Engineer: The target is a cupin domain-containing protein from an unclassified Nostoc. The site is mostly strand and loop, mixing oily side chains with acidic ones and exposed backbone. How does a helical minibinder cover the oily parts without burying polar groups unpaired?

The target sequence: MKKHYCYAIQVNQTPSEEELKDLDIFNYPIWTKEVSDIAQVYDADKLCYFLEGEVLVNPIWGEPVHIKKGDLVTFHAGVSSTWQVKSDVKIHYCYPD

The starting binder: EEESLPEILRRAIKALKIIAKGVEDEEELMKQLKFVVRELIRFLEEHGLDEELARKLERIIRKVKDARELIRIAIDILEEALKENQ

Folding the sequences together gives this model.
Amino acid sequence: MKKHYCYAIQVNQTPSEEELKDLDIFNYPIWTKEVSDIAQVYDADKLCYFLEGEVLVNPIWGEPVHIKKGDLVTFHAGVSSTWQVKSDVKIHYCYPD
Amino acid sequence: EEESLPEILRRAIKALKIIAKGVEDEEELMKQLKFVVRELIRFLEEHGLDEELARKLERIIRKVKDARELIRIAIDILEEALKENQ
Repeated sequence: MKKHYCYAIQVNQTPSEEELKDLDIFNYPIWTKEVSDIAQVYDADKLCYFLEGEVLVNPIWGEPVHIKKGDLVTFHAGVSSTWQVKSDVKIHYCYPD
Repeated sequence: EEESLPEILRRAIKALKIIAKGVEDEEELMKQLKFVVRELIRFLEEHGLDEELARKLERIIRKVKDARELIRIAIDILEEALKENQ
């Protein structure tokens, strides 16, 4: 049995305009990060819409996740990962709970 | 099992090292390091893996109050555990 324990990194690579509108994602704060290696630790669910950039996310539990411009990504509570920020990122984010 | 304990240890060590270098605020450092270590403890206990390591990590979280010392000790413990699983 293949393990699906990416521990709650859900990537929607083609979110519809209706879905983005329903989430009101573009009214949430923007976070940016230059090319670097960083750690991201989430003690609550975090929803991110990637406006720019490319990231390889390496969670401690699970498979690496490639994220790019246009991706709508949910990081569920409990995810601990490192990010290889390959090109400068710009992200709308919120805590949906 | 598709994920091995050595691989998980390597990922945890990498995450803690990046946290130690990148997080300057001591309160935030403590929060992030404890979160990683507690999730690792949960993983070890949940899978019945290396109970001695889990207990060691629980002990240092309770005993060590300085974030910089705690994260260094945690990394050392994990690096030693990684060597023992080679």

Analyst: We can compare variants with the current lead, beginning with that design. Every structure and outcome here is computed, not measured.

Engineer: What does Q32I, in the binder's second helix, do?

Analyst: It ranks about the same, so Gln32 stays. Either side chain only grazes the target's Val41, which suggests that added oiliness has little to work on.

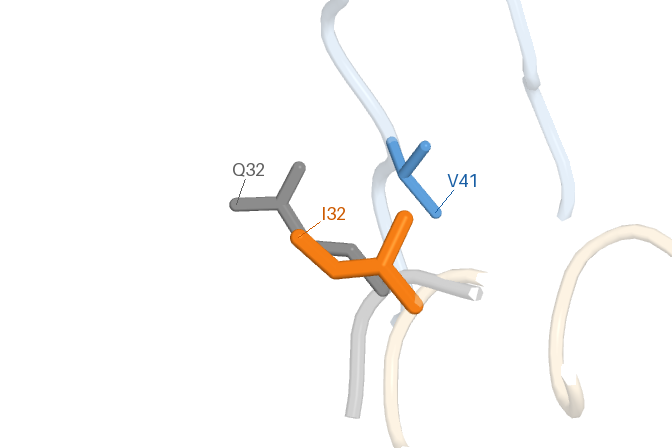
Q32I beside the target's Val41, with the old side chain gray, the new one orange and target residues blue. In every panel, a dashed line is a polar contact in that particular model; some don't hold up in repeat predictions, and the text doesn't count them.

Engineer: And I19Y, in the first helix?

Analyst: That ranks lower. Ile19 rests on the target's Ala39, while the tyrosine variant has no reliable predicted placement. The ring may be too bulky there.

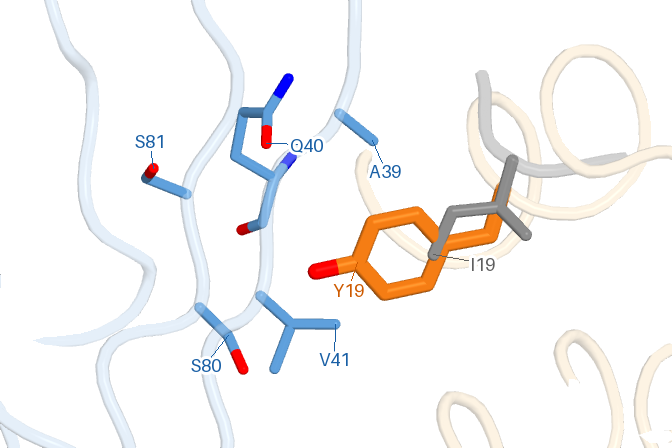
I19Y with the target's Ala39, Val41 and Ser80.

Engineer: How about E39Y, in the second helix?

Analyst: It ranks lower. The binder's Glu39 lies against the target's Trp61. A ring might seem a natural partner for tryptophan, but the modelled complex is too uncertain to show what happens.

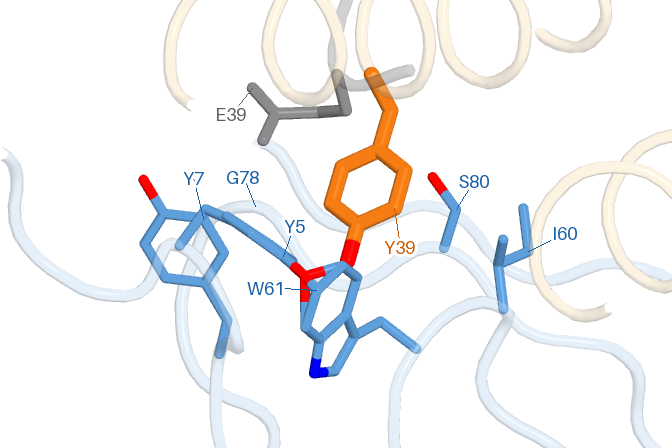
E39Y with the target's Ile60, Trp61 and Ser80.

Engineer: What about V36Y, on the same helix?

Analyst: Lower than the current lead. Val36 brushes the target's Val41, Ile60 and Ser80. Tyrosine gives no dependable pose, so crowding is only a guess.

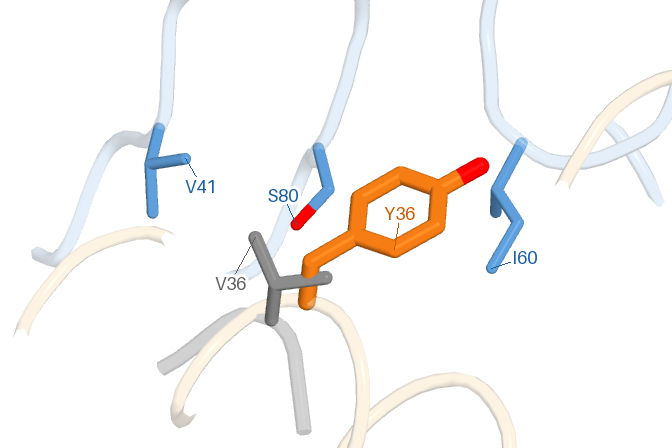
V36Y with the target's Val41, Ile60 and Ser80.

Engineer: Suppose R11L and K14L go into the first helix together.

Analyst: The pair ranks lower. Arg11 hydrogen-bonds to the backbone of the target's Ile60 and Gly62, and Lys14 skims its Thr82. Leucine side chains cannot make such bonds, but with two mutations and an uncertain pose, neither can be singled out.

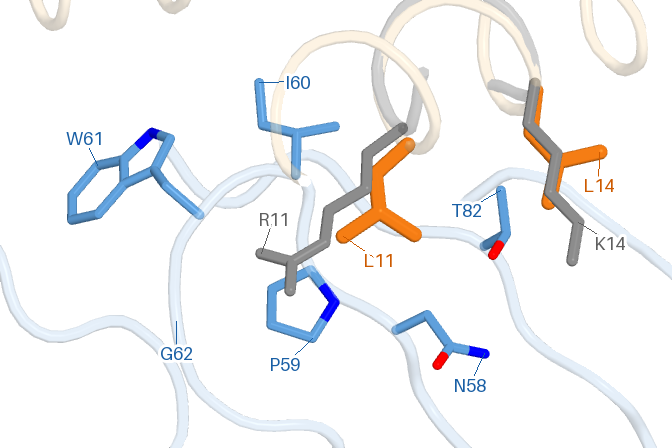
R11L and K14L with the target's Ile60, Gly62 and Thr82.

Engineer: And R11N alone?

Analyst: This ranks higher and becomes the current lead. Asn11 gives up the bond to the target's Gly62 but still packs on Ile60 and bonds to its backbone. The binder's Leu40 leaves Trp61, while its Glu39 gains the target's Gly78 and Val79, bonding to the latter's backbone. A shorter polar side chain may let the helices settle differently.

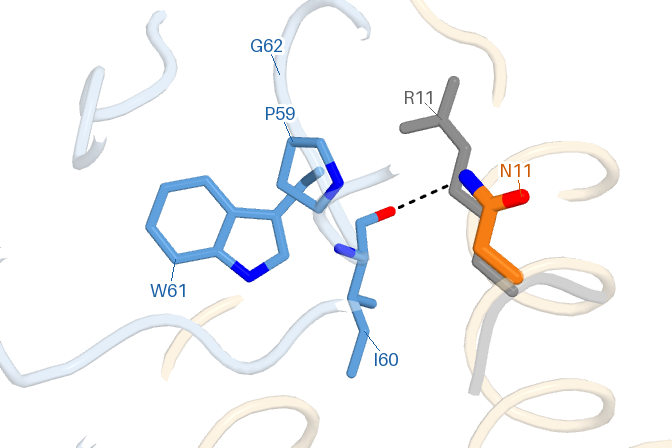
R11N with the target's Pro59, Ile60 and Gly62.

Engineer: What does E3S do in the binder's opening loop?

Analyst: The ranking hardly moves, and Glu3 stays. Serine keeps the bond to the target's Gly62 backbone but drops the packing on Tyr5, Trp61 and Gly62. Glu39 also loses its bond to the target's Val79. Apparently these contacts are dispensable.

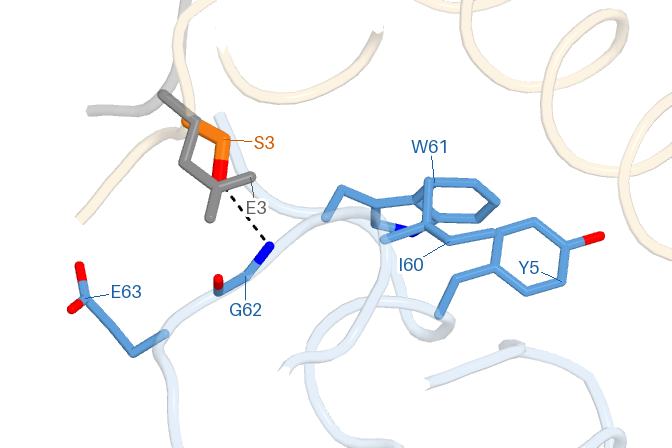
E3S with the target's Tyr5, Trp61 and Gly62.

Engineer: Now I18V, in the first helix.

Analyst: It ranks lower. Ile18 spans the target's Asp37, Ile38, Ala39 and Thr82. With one carbon fewer, the binder has no convincing placement, so that reach probably matters.

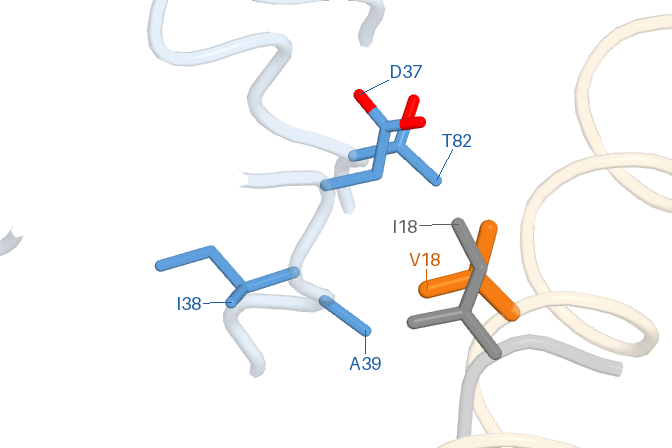
I18V with the target's Asp37, Ile38, Ala39 and Thr82.

Engineer: And I8M, earlier in that helix?

Analyst: Methionine ranks higher and is carried forward. Ile8 touches the target's Tyr5 and Trp61, and Met8 keeps only Trp61. The binder's Ala12 now meets Ile60 and its Phe35 meets Val79, although Glu39 loses its bond to Val79. An unbranched, flexible chain may ease the neighbouring packing.

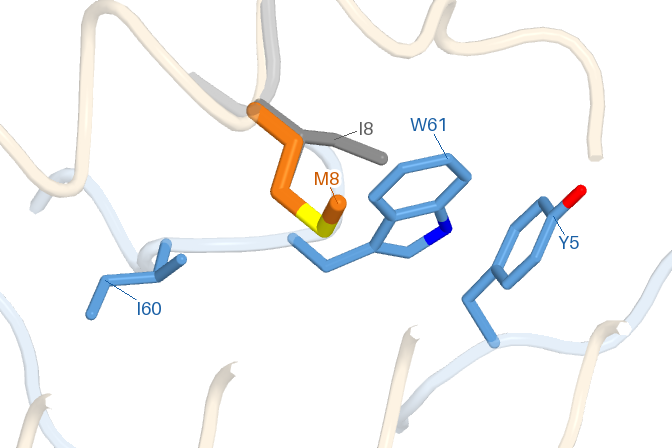
I8M with the target's Tyr5, Ile60 and Trp61.

Engineer: What happens with V36T?

Analyst: It ranks far lower. Val36 now packs on the target's Ile60, whereas threonine touches and hydrogen-bonds to Ser80 instead. The two are nearly the same size, so the new bond seems a poor trade for a nonpolar contact.

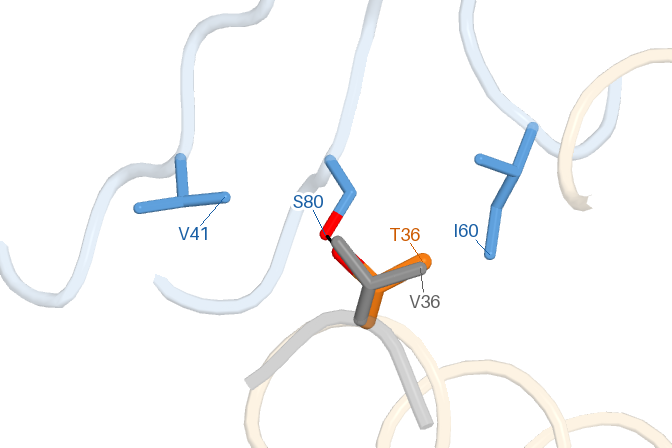
V36T with the target's Val41, Ile60 and Ser80.

Engineer: Next door, F35Y?

Analyst: That falls far below the current lead. Phe35 covers the target's Val41, Tyr42, Asp43, Gly78, Val79 and Ser80. Tyrosine adds bonds to the Tyr42 and Gly78 backbone but loses Val79 and Ser80. Accommodating the hydroxyl may displace the ring.

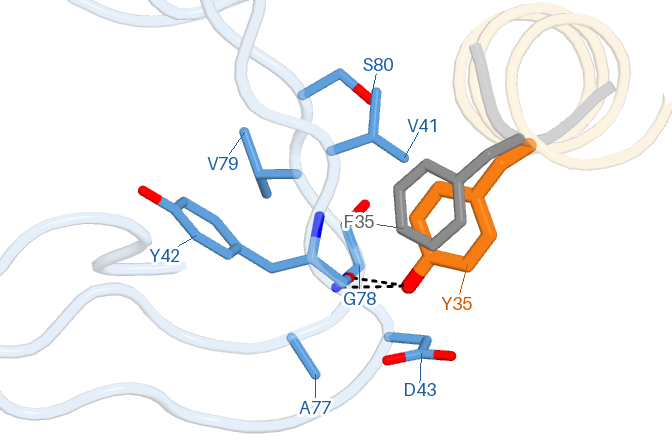
F35Y with the target's Tyr42, Gly78, Val79 and Ser80.

Engineer: And F35S?

Analyst: Serine ranks lower, and only just reaches the target's Val41 and Ser80. The binder's Lys14 gains Thr82, but its Ala12 leaves Ile60, Glu39 stops packing on Ser80, and Arg42 loses a bond to the Gly78 backbone. Serine is probably too short to fill this spot.

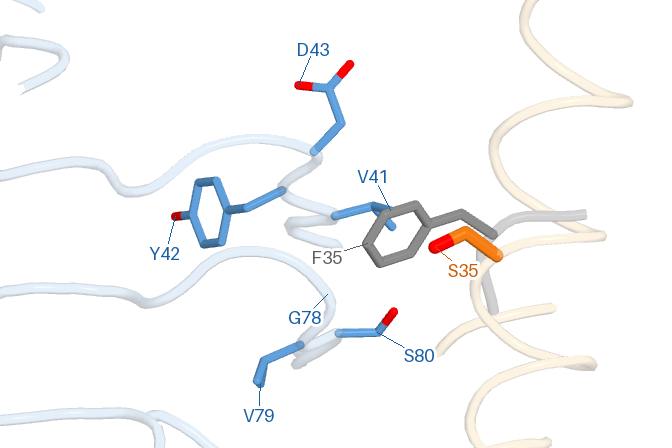
F35S with the target's Val41, Gly78 and Ser80.

Engineer: What about S4E in the opening loop, together with F35W?

Analyst: Together they rank far lower. Ser4 grazes the target's Trp61, while Glu4 packs on its Tyr5. Trp35 misses Val79 and Ser80, and the Glu39 packing and Arg42 bond again disappear. The resemblance to tyrosine suggests an oversized ring, though the two mutations cannot be separated.

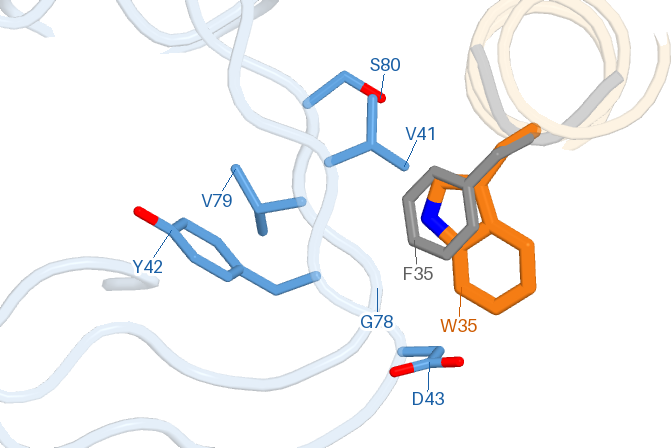
F35W with the target's Val41, Tyr42, Val79 and Ser80.

Engineer: How does F35Q fare?

Analyst: It ranks about level, so Phe35 remains. Glutamine packs only on the target's Val41 and bonds to its Tyr42 backbone, while the binder's Ala12 leaves Ile60. So a ring is not essential, and losing Val79 and Ser80 cannot alone explain the other results. Perhaps a flexible amide reaches the backbone without crowding.

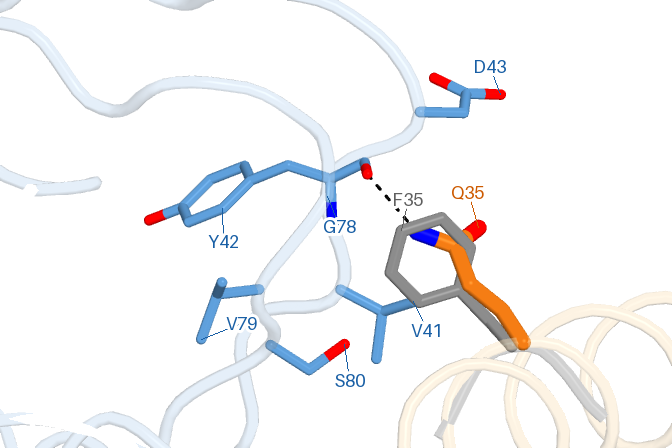
F35Q with the target's Val41 and Tyr42.

Engineer: And G22Q, in the first helix?

Analyst: It ranks higher, giving a new current lead. Gly22 has no lasting target contact. Gln22 packs on the target's Ala39 and bonds to its backbone, and the binder's Lys14 gains Thr82. Glutamine seems to reach an unused backbone partner, and it generally suits a helix better than glycine.

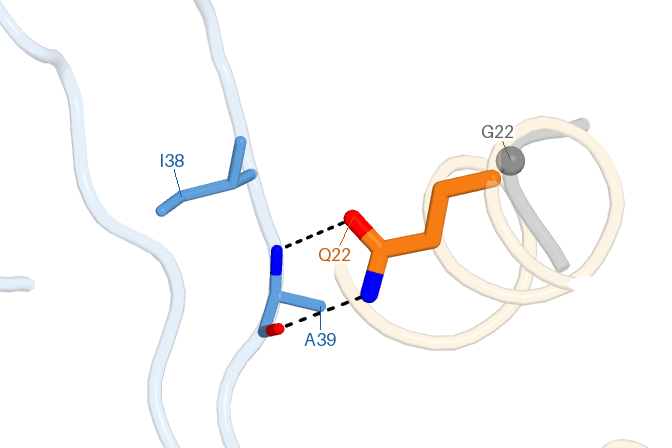
G22Q with the target's Ile38 and Ala39.

Engineer: Take E1S at the binder's tip with F43I in the second helix.

Analyst: The combination ranks higher, and both are kept. Glu1 makes no steady contact, and Ser1 brushes the target's Glu63. Phe43 lies on the target's Trp61, while Ile43 meets both Trp61 and Ile60. The binder's Glu3 stops packing on Gly62, and its Lys31 loses a salt bridge to Asp43. Better nonpolar fit or less negative charge near Glu63 could help, but neither is isolated.

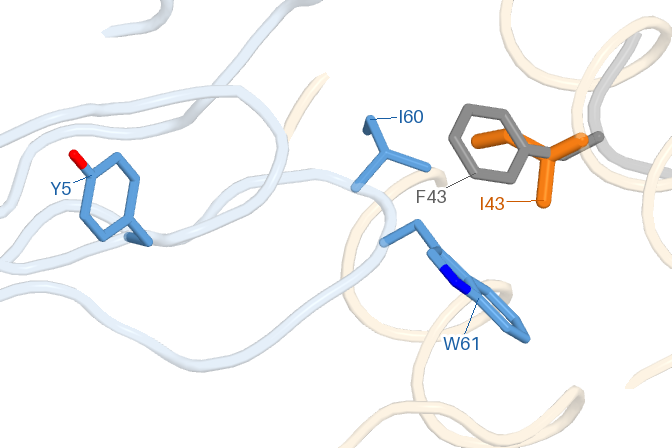
F43I with the target's Ile60 and Trp61.

Engineer: What does V37A do in that helix?

Analyst: It leaves the ranking about where it is, and Val37 stays. Neither residue has a steady contact with the target, which probably explains the indifference.

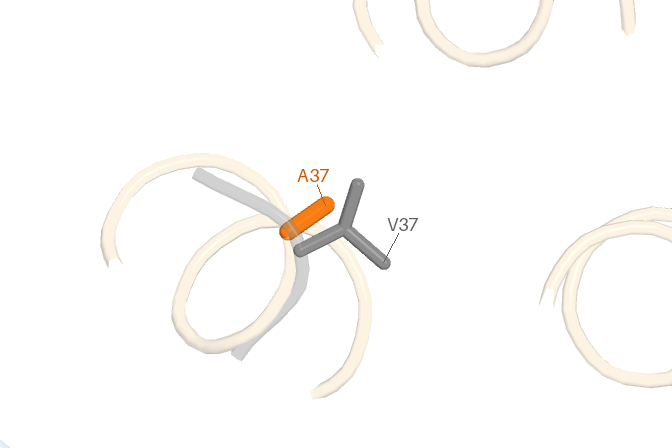
V37A, with no target residue near enough to draw.

Engineer: And E39Y again, on the current lead?

Analyst: Here it ranks far lower. Glu39 now packs on the target's Ile60, Val79 and Ser80, bonding to both the backbone and side chain of Ser80. Tyrosine loses those bonds and Val79, and touches Tyr7. The binder's Arg42 trades Gly78 for Tyr7, its Phe35 leaves Val79, and its Ile43 leaves Ile60. In both backgrounds, the ring may fit poorly where glutamate sits.

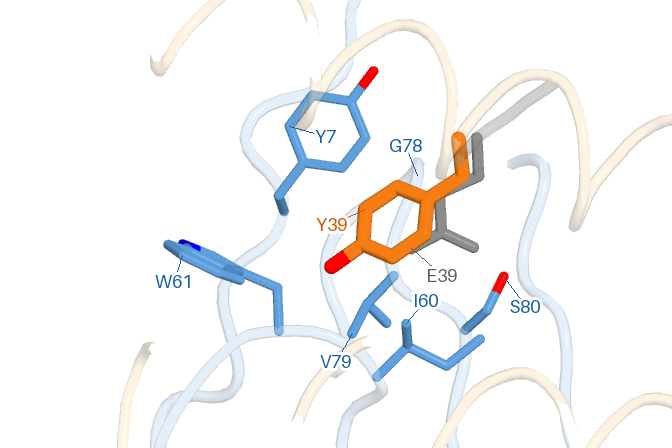
E39Y with the target's Tyr7, Ile60, Val79 and Ser80.

Engineer: What about E3F?

Analyst: There is no real change in rank, so Glu3 stays. Phenylalanine keeps the target's Trp61 and adds Gly62. The binder's Gln22 gains packing on Ala39, but its Glu7 nears the like-charged Glu63. As with serine, this loop position seems tolerant.

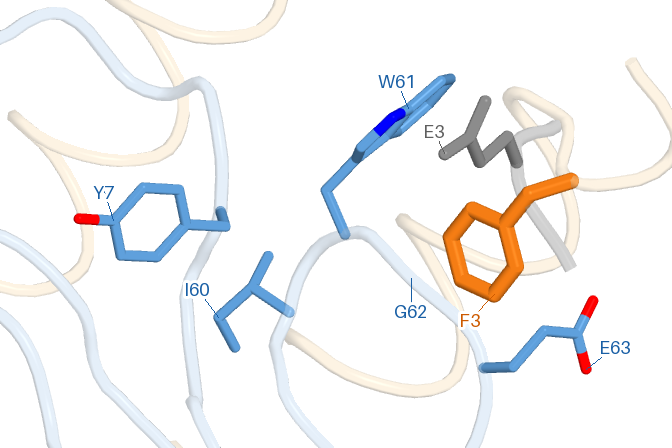
E3F with the target's Trp61, Gly62 and Glu63.

Engineer: Which design comes out best overall?

Analyst: The one carrying E1S, I8M, R11N, G22Q and F43I. It ranks far higher than the start, and its interface is confidently predicted.

Its sequence: SEESLPEMLRNAIKALKIIAKQVEDEEELMKQLKFVVRELIRILEEHGLDEELARKLERIIRKVKDARELIRIAIDILEEALKENQ

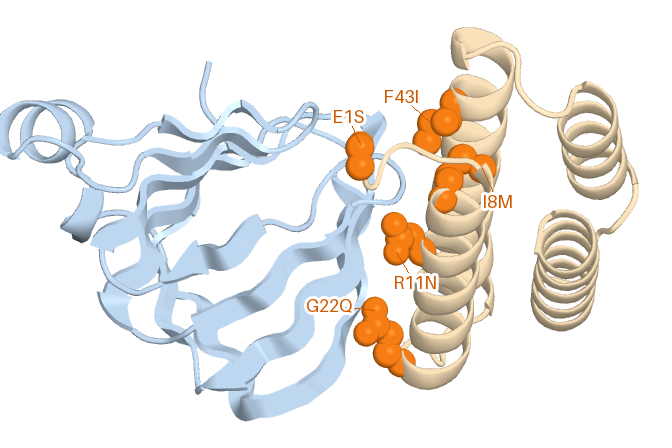
The final complex, with the target pale blue, the binder pale orange and side chains that differ from the start as orange spheres.

Engineer: So what does this target want from a binder?

Analyst: The predictions favor nonpolar cover for the target's Ile60 and Trp61, supplied by the binder's Met8, Ala12 and Ile43, with valine retained at 36. Around the target's Ala39, they favor isoleucines at binder positions 18 and 19. Position 35 takes phenylalanine or glutamine against the target's Val41.

They also favor polar side chains that reach the target's backbone: Asn11 to Pro59 and Ile60, Gln22 to Ala39, Glu39 to Ser80 and Arg42 to Gly78. Binder positions 3, 32 and 37 tolerate the changes tried.

They disfavor tyrosine at binder positions 19, 35, 36 and 39, shortening Ile18, serine at 35 and threonine at 36. Tryptophan at 35 and leucines at 11 and 14 are suspect, though seen only in paired mutations. An extra hydrogen bond appears to help only when the surrounding fit survives.